Client: My target is ClpS, the ATP-dependent Clp protease adapter protein, from the Terrabacteria group: MPTTSTPPTTLTAAAPTLPVEAPDADVEEHTDLDQPWNVIVWNDPVTLMSYVVYVLRKLFGYDEATATQLMLQVHHEGKAVVASEPREKAEHYVSRLHAHGLHATLSRA

My starting design is an 89-residue minibinder: SLPKFNLPGGIFVWLLYLPKQGKAYVGIEAKTQKIAKELLEETIEVGKNSPYKLKEEDYSVKIEPNGAVLVVKSKFYDEIKEYLEKLAN

The predicted pose of the binder on its target:
Amino acid sequence: MPTTSTPPTTLTAAAPTLPVEAPDADVEEHTDLDQPWNVIVWNDPVTLMSYVVYVLRKLFGYDEATATQLMLQVHHEGKAVVASEPREKAEHYVSRLHAHGLHATLSRA
Amino acid sequence: SLPKFNLPGGIFVWLLYLPKQGKAYVGIEAKTQKIAKELLEETIEVGKNSPYKLKEEDYSVKIEPNGAVLVVKSKFYDEIKEYLEKLAN
């Protein structure tokens, strides 16, 4: 019985023209699709530490200290989870990370 | 933002000070591992000659092909930062 992800993310939308700013709480239980995906950046010994920090700040809007700590995790532990997002958004971030020359993958949270 | 230094020889250094964790980080990017290690060793010597007398248990290092990271107890931060400032000027 596996479970699951840490923070269950509940996304609901109900609205006329596409939702919608006021999600309907009653539908929260229907969406395992809301379960986040981890965006993982992997260490690459030829990539400069300052470049990793730059990309993390550019793509995710992190402040410099936060991006540096994530880069240090990549550097010291081989990888870091840099974001946790719904699948489509996580796929988008992985594609953007690849376009910036970083090694990135998805995994279920 | 973090303190950063551009040193002679194309060496780039950044600092991260985390006193609540008792740590400071010195990141070195250089053209070769040898250059990064030389600056790393000089920086460690600054700590060893400080009033707090850096010992082996007070720091750790990780070396990469184009850089290095020194992690030290945070009490060594000010003297290390001052040294790097002098090298940059």
């Amino acid at each position: 019985m596996p479970t699951t992800s840490t923070p269950p993310t509940t996304l609901t939308a109900a609205a006329p023209t596409l939702p919608v700013e006021a999600p309907d709480a009653d539908v929260e239980e229907h969406t395992d699709l809301d379960q986040p995906w981890n965006v993982i950046v992997w260490n690459d010994p030829v990539t400069l530490m300052s470049y990793v920090v730059y990309v993390l700040r550019k793509l995710f809007g992190y402040d410099e200290a936060t991006a540096t700590q994530l880069m240090l995790q990549v550097h010291h532990e081989g990888k870091a989870v840099v974001a946790s997002e719904p699948r489509e958004k996580a796929e988008h971030y992985v594609s953007r990370l690849h376009a910036h020359g970083l090694h990135a993958t998805l995994s279920r949270a | 933002s973090l303190p950063k230094f551009n040193l002679p020889g194309g060496i780039f250094v950044w600092l991260l000070y985390l006193p609540k964790q008792g740590k400071a980080y010195v990141g070195i990017e250089a053209k070769t591992q040898k250059i990064a290690k030389e600056l790393l060793e000089e920086t460690i010597e600054v700590g060893k000659n400080s009033p707090y007398k850096l010992k082996e248990e007070d720091y750790s290092v990780k070396i990469e092909p184009n850089g290095a990271v020194l992690v030290v107890k945070s009490k060594f931060y000010d003297e290390i930062k001052e040294y790097l400032e002098k090298l940059a000027n």

How does it sit?

Consultant: The structures and binding changes here are all computed, with nothing measured in a lab. The binder lays a sheet across the target's helices. Its Trp14 lies against target Met49, Thr68, Met71 and Leu72, and its Val69 against Met49, Leu72, His75 and His76. Binder Glu29 hydrogen-bonds to the backbone of target Met49 and Ser50 and to the Ser50 side chain. Binder Lys4 forms a salt bridge with target Glu64.

Client: What does Trp14→Phe do for the binder?

Consultant: It is predicted to be beneficial. The smaller ring on strand 2 keeps target Met49, Thr68 and Met71 and trades Leu72 for Ser50. Binder Leu16 now reaches target Gln69 and Leu72, and binder Ser60 bonds to target His76, although binder Leu2 loses a backbone hydrogen bond and Glu29 some packing. Phenylalanine may let the sheet settle better. This variant becomes the parent sequence, on which further substitutions build.

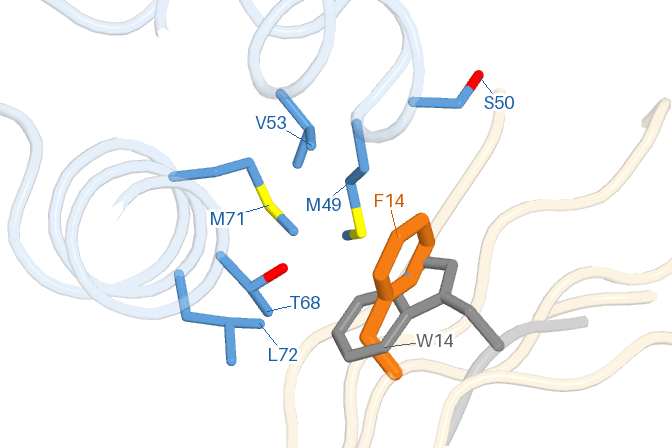
Trp14→Phe, old side chain gray and new orange, with target Met49, Ser50, Val53, Thr68, Met71 and Leu72 in blue. The close-ups each come from a single predicted structure, whose polar contacts are dashed; the text goes by what most predictions agree on, which may be fewer bonds.

Client: And Phe14→Tyr, Leu16→Arg and Glu29→Asp together?

Consultant: They are expected to reduce affinity sharply, and the binder cannot be placed reliably. A hydroxyl and a charge enter largely nonpolar contacts while the acid facing target Ser50 shortens. Any of these could be responsible.

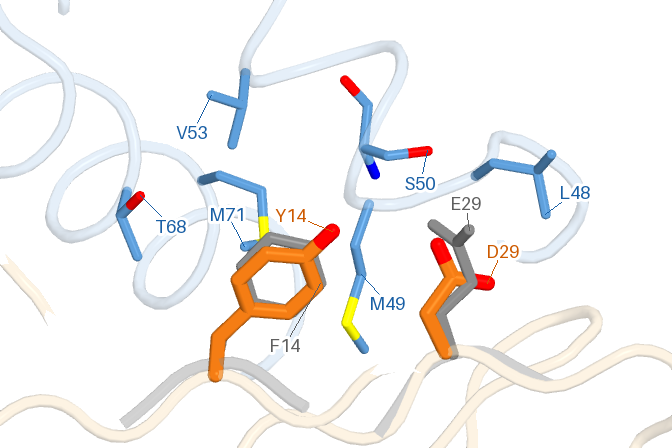
Phe14→Tyr and Glu29→Asp overlaid on the parent's pose, with target Leu48, Met49, Ser50, Val53, Thr68 and Met71.

Client: What about Asn66→Phe?

Consultant: The prediction is neutral. This loop residue already meets target Leu48, and the ring adds Val46, but the extra hydrophobic contact brings no evident gain. The parent sequence stands.

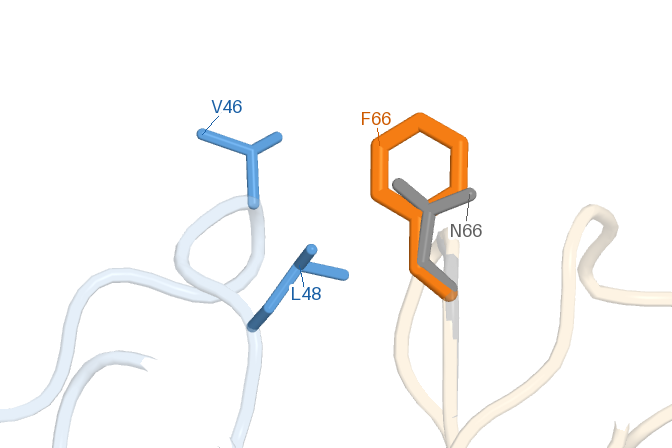
Asn66→Phe beside target Val46 and Leu48.

Client: And its neighbor, Pro65→Asp?

Consultant: That is predicted to be deleterious. Aspartate retains target Pro45 and Val46 and adds a backbone hydrogen bond to Pro45. Losing proline's rigidity, or putting a charge beside nonpolar residues, may outweigh that bond.

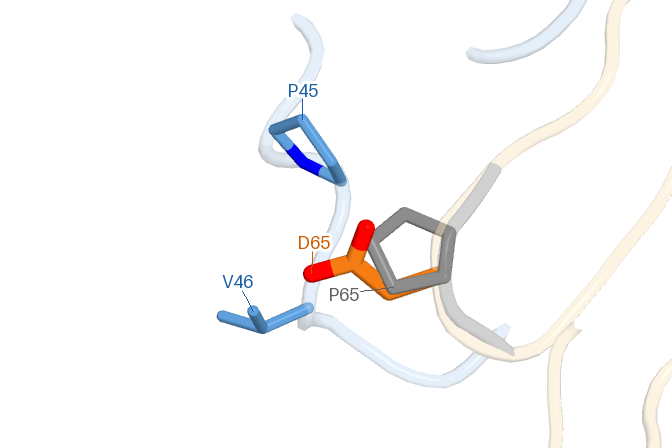
Pro65→Asp near target Pro45 and Val46, with the old binder overlaid on the new pose.

Client: How does Glu29→Asp fare alone?

Consultant: It is expected to reduce affinity. On strand 3, aspartate keeps the hydrogen bonds to target Met49 and Ser50 and the Leu48 contact, and even adds packing against Met49. The contacts don't explain the loss; perhaps the shorter side chain bonds with poorer geometry.

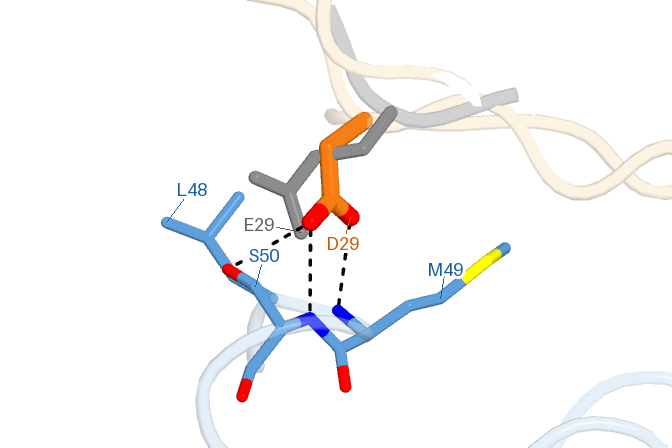
Glu29→Asp with target Leu48, Met49 and Ser50.

Client: Suppose we combine Leu2→His, Phe14→Met and Glu29→Gln?

Consultant: That variant is predicted to be strongly deleterious, with no dependable binding mode. It replaces the leucine against target Ala65 and Thr68, the ring against Met49 and Met71, and the charge by Ser50. Their effects cannot be separated.

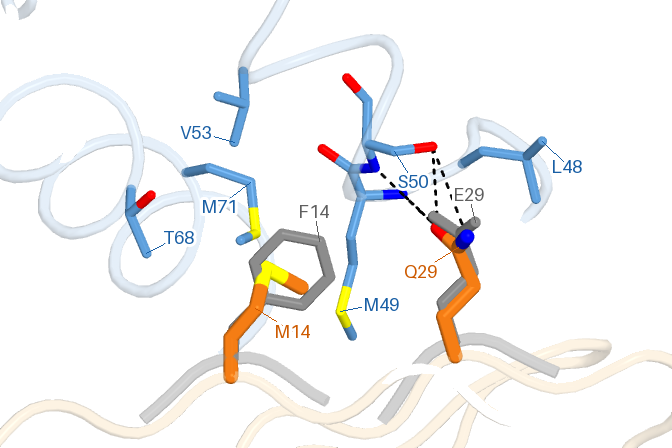
Phe14→Met and Glu29→Gln with target Leu48, Met49, Ser50, Val53, Thr68 and Met71.

Client: What happens with Ala68→Arg?

Consultant: A large reduction in affinity is expected. Either residue on strand 5 only grazes target Met49, but binder Val69 loses target His75 while binder Tyr25 gains His76. A long, charged side chain may disturb how the neighboring sheet sits, though these changes hardly explain so large a loss.

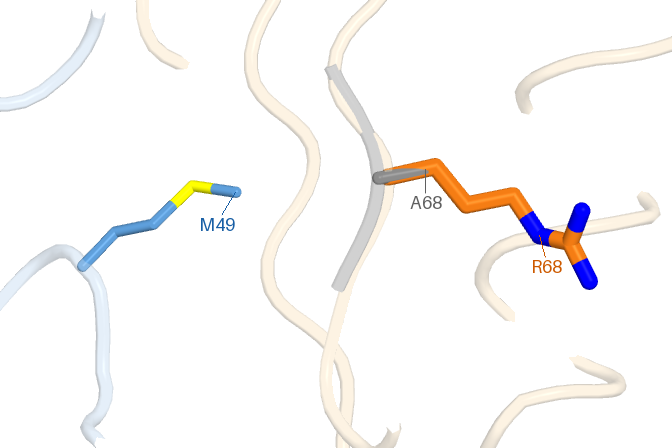
Ala68→Arg beside target Met49.

Client: And Glu29→Phe?

Consultant: It is predicted to be severely deleterious, leaving the binder's placement uncertain. A phenyl ring cannot accept the hydrogen bonds that glutamate takes from target Met49 and Ser50, which suggests that this polar anchor matters.

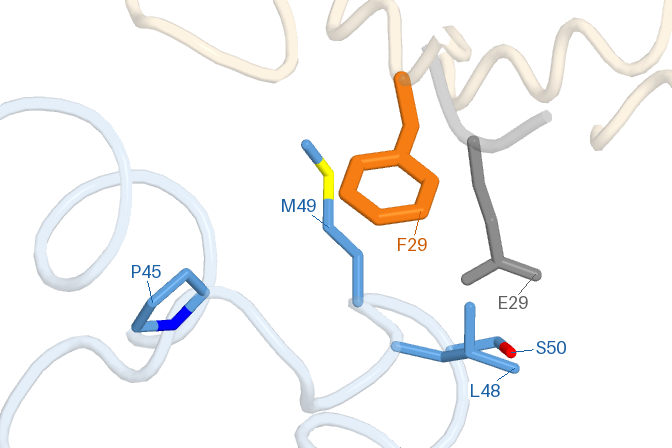
Glu29→Phe with target Pro45, Leu48, Met49 and Ser50.

Client: What of Phe12→Leu, Tyr17→Asn and Asn66→Phe?

Consultant: Together they are expected to enhance affinity. On strand 2, position 12 still only brushes target Ser50, and position 17 has no lasting contact either way. Binder Phe66 again adds target Val46 to Leu48. Since that was neutral alone, the gain presumably involves the other substitutions or the combination. All three enter the parent sequence.

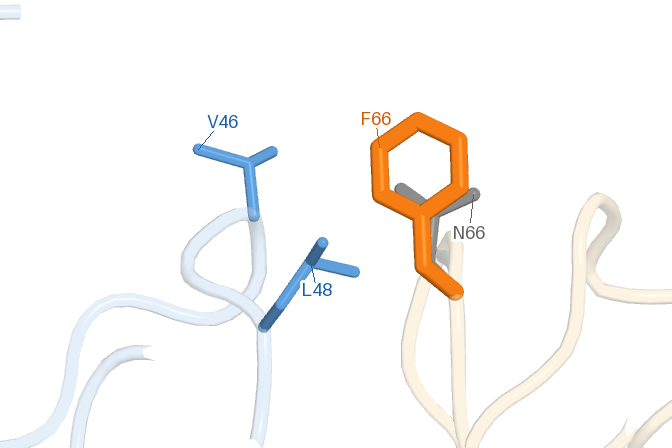
Asn66→Phe in this variant, with target Val46 and Leu48.

Client: How about Leu2→Asp, Glu29→Asp and Ala68→Leu?

Consultant: The prediction is strongly deleterious, and no trustworthy complex emerges. Binder Leu2 rests against target Glu64, which could repel an aspartate. Asp29 is already unfavorable alone, and leucine adds bulk near target Met49, so there are several possible causes.

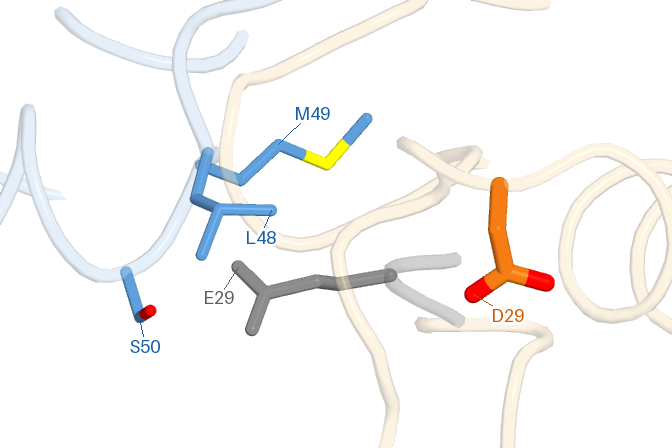
Glu29→Asp overlaid on the parent's pose, with target Leu48, Met49 and Ser50.

Client: And Ile35→Glu, Val61→Ala and Glu82→Lys?

Consultant: These are predicted to be neutral and are not kept. Positions 35 and 82 lie on the binder's helices and engage the target neither before nor after. Ala61, on strand 4, gains only a glancing contact with target His76.

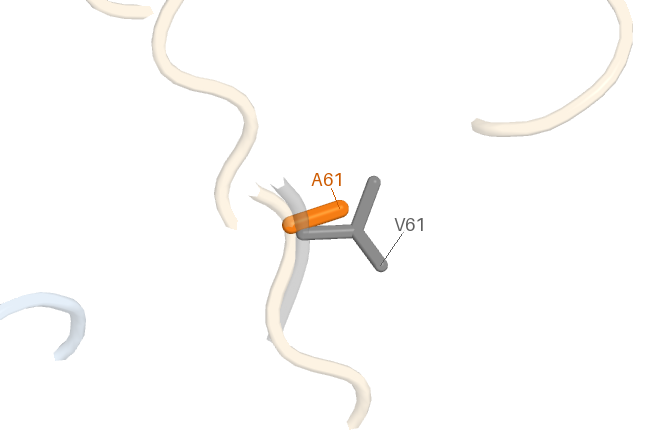
Val61→Ala, with no target residue near enough to draw.

Client: Does Gly22→Asn matter?

Consultant: Affinity is expected to stay about the same. Neither residue at this strand 3 position holds a contact with the target, and glycine stays.

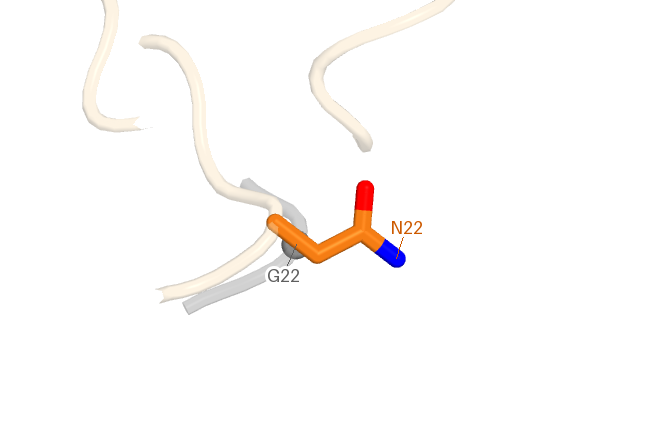
Gly22→Asn, with no target residue in drawing range.

Client: What about Phe12's replacement changing again, Leu12→Ile, with Tyr25→Glu and Glu29→Leu?

Consultant: That is expected to reduce affinity greatly, and the binder finds no convincing position. Leucine cannot reproduce glutamate's hydrogen bonds to target Met49 and Ser50, and a charge replaces the ring against target Leu72. Both seem likelier causes than peripheral position 12, though none is isolated.

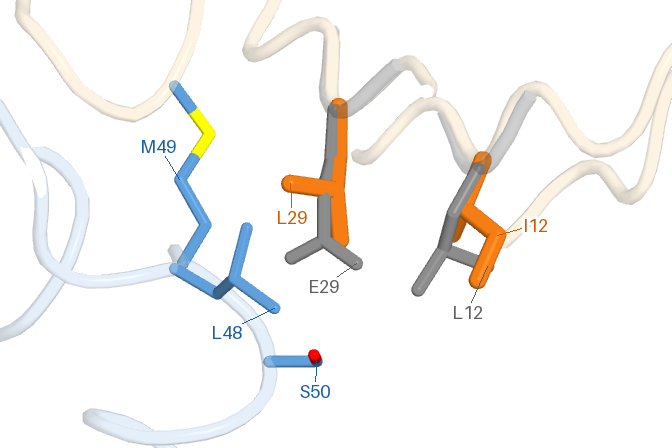
Glu29→Leu and Leu12→Ile overlaid on the parent's pose, with target Leu48, Met49 and Ser50.

Client: And Ile35→Glu by itself?

Consultant: It is predicted to be neutral. This helix 1 position has no stable target contact, whether nonpolar or charged. The parent sequence keeps isoleucine.

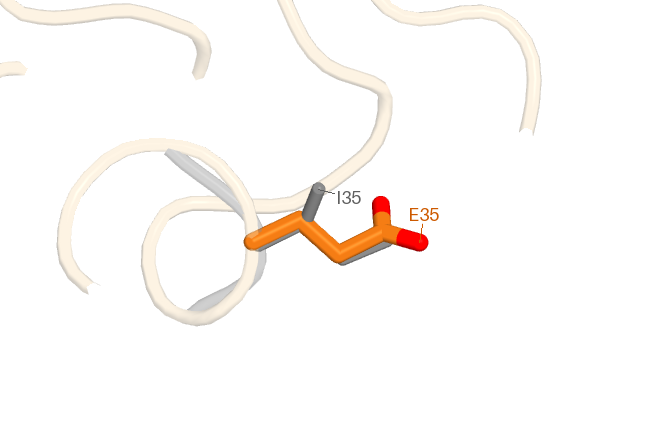
Ile35→Glu, with no target residue close enough to show.

Client: What do Pro3→Ser, Glu82→Lys and Lys86→Arg do?

Consultant: The combination is predicted to be beneficial and becomes the parent sequence. Position 3 on strand 1 and the two helix 2 positions lack persistent target contacts before and after, but binder Phe14 gains target Val53. The effect may be indirect, through the fold or its seating, and no single substitution can take the credit.

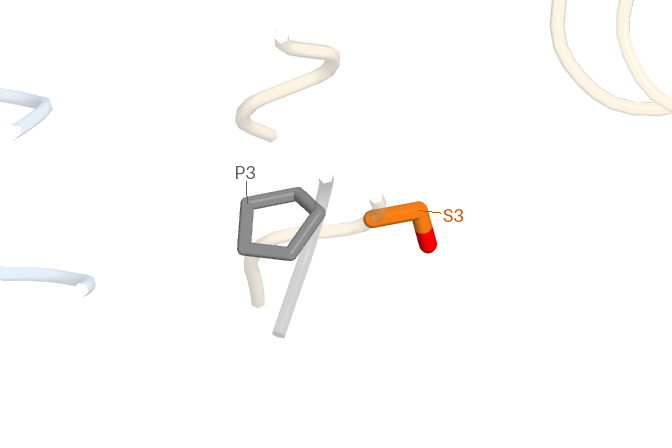
Pro3→Ser, with no target residue near enough to appear.

Client: And Val61→Ile?

Consultant: A neutral result is predicted. Isoleucine skims target His76 just as valine does, so the extra carbon seems to add nothing, and valine stays.

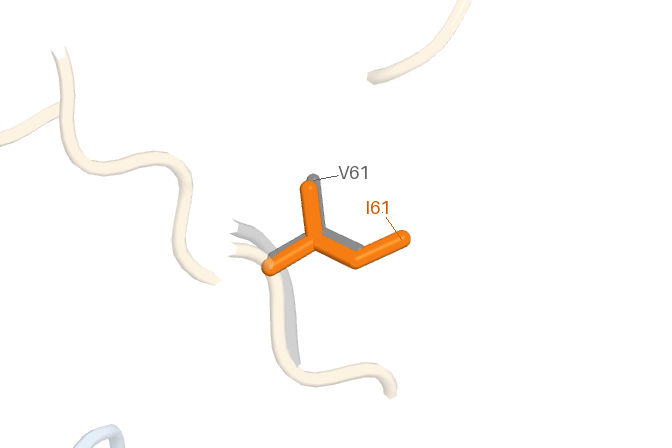
Val61→Ile, with no target residue within drawing distance.

Client: How do Gly27→Phe, Lys62→Arg and Phe66→Trp fare?

Consultant: They are predicted to be highly deleterious. Binder Phe27 presses against target Met49 and Leu72, which glycine scarcely reaches. Binder Trp66 keeps target Leu48 and trades Val46 for Met49, His75 and a bond to the Pro45 backbone. However, binder Arg62 loses lysine's hydrogen bond and packing with target His76. The binder also shifts, and its Leu2 and Lys4 lose packing around target Glu64. The added bulk may lever the sheet out of place.

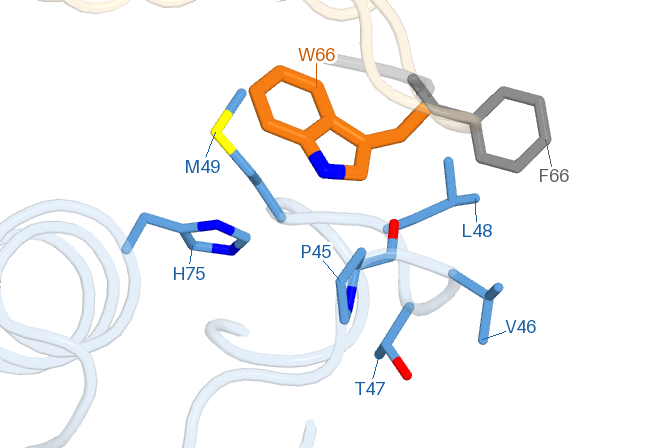
Phe66→Trp with target Pro45, Val46, Thr47, Leu48, Met49 and His75.

Client: Which design is best overall?

Consultant: The one carrying Pro3→Ser, Phe12→Leu, Trp14→Phe, Tyr17→Asn, Asn66→Phe, Glu82→Lys and Lys86→Arg: SLSKFNLPGGILVFLLNLPKQGKAYVGIEAKTQKIAKELLEETIEVGKNSPYKLKEEDYSVKIEPFGAVLVVKSKFYDEIKKYLERLAN

Its interface is modelled with confidence, and its affinity is expected to be greatly enhanced over the start.

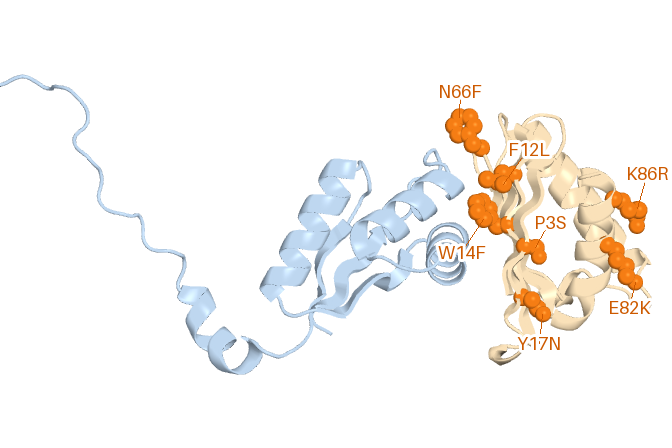
The final complex, target pale blue and binder pale orange, with side chains that differ from the start as orange spheres.

Client: So what does this target want from a binder?

Consultant: The predictions favor a sheet with a hydrophobic center and polar anchors. At binder position 14 they prefer phenylalanine to tryptophan, against target Met49, Val53, Thr68 and Met71. At position 29 they prefer glutamate, bonding to target Met49 and Ser50, over the shorter aspartate and especially over phenylalanine.

The best design also keeps binder Leu16, Tyr25 and Val69 around target Leu72, and binder Leu2 and Lys4 at target Glu64. Binder Ser60, Lys62 and Glu64 supply hydrogen bonds at target His75 and His76. None of these is tested singly. In the binder's loop, proline is favored over aspartate at 65, while 66 accepts asparagine or phenylalanine.

The predictions argue against arginine at binder position 68 and, from combined substitutions only, against charges in the nonpolar contacts or added bulk at 27, 62 and 66. Extra contacts alone do not ensure higher predicted affinity.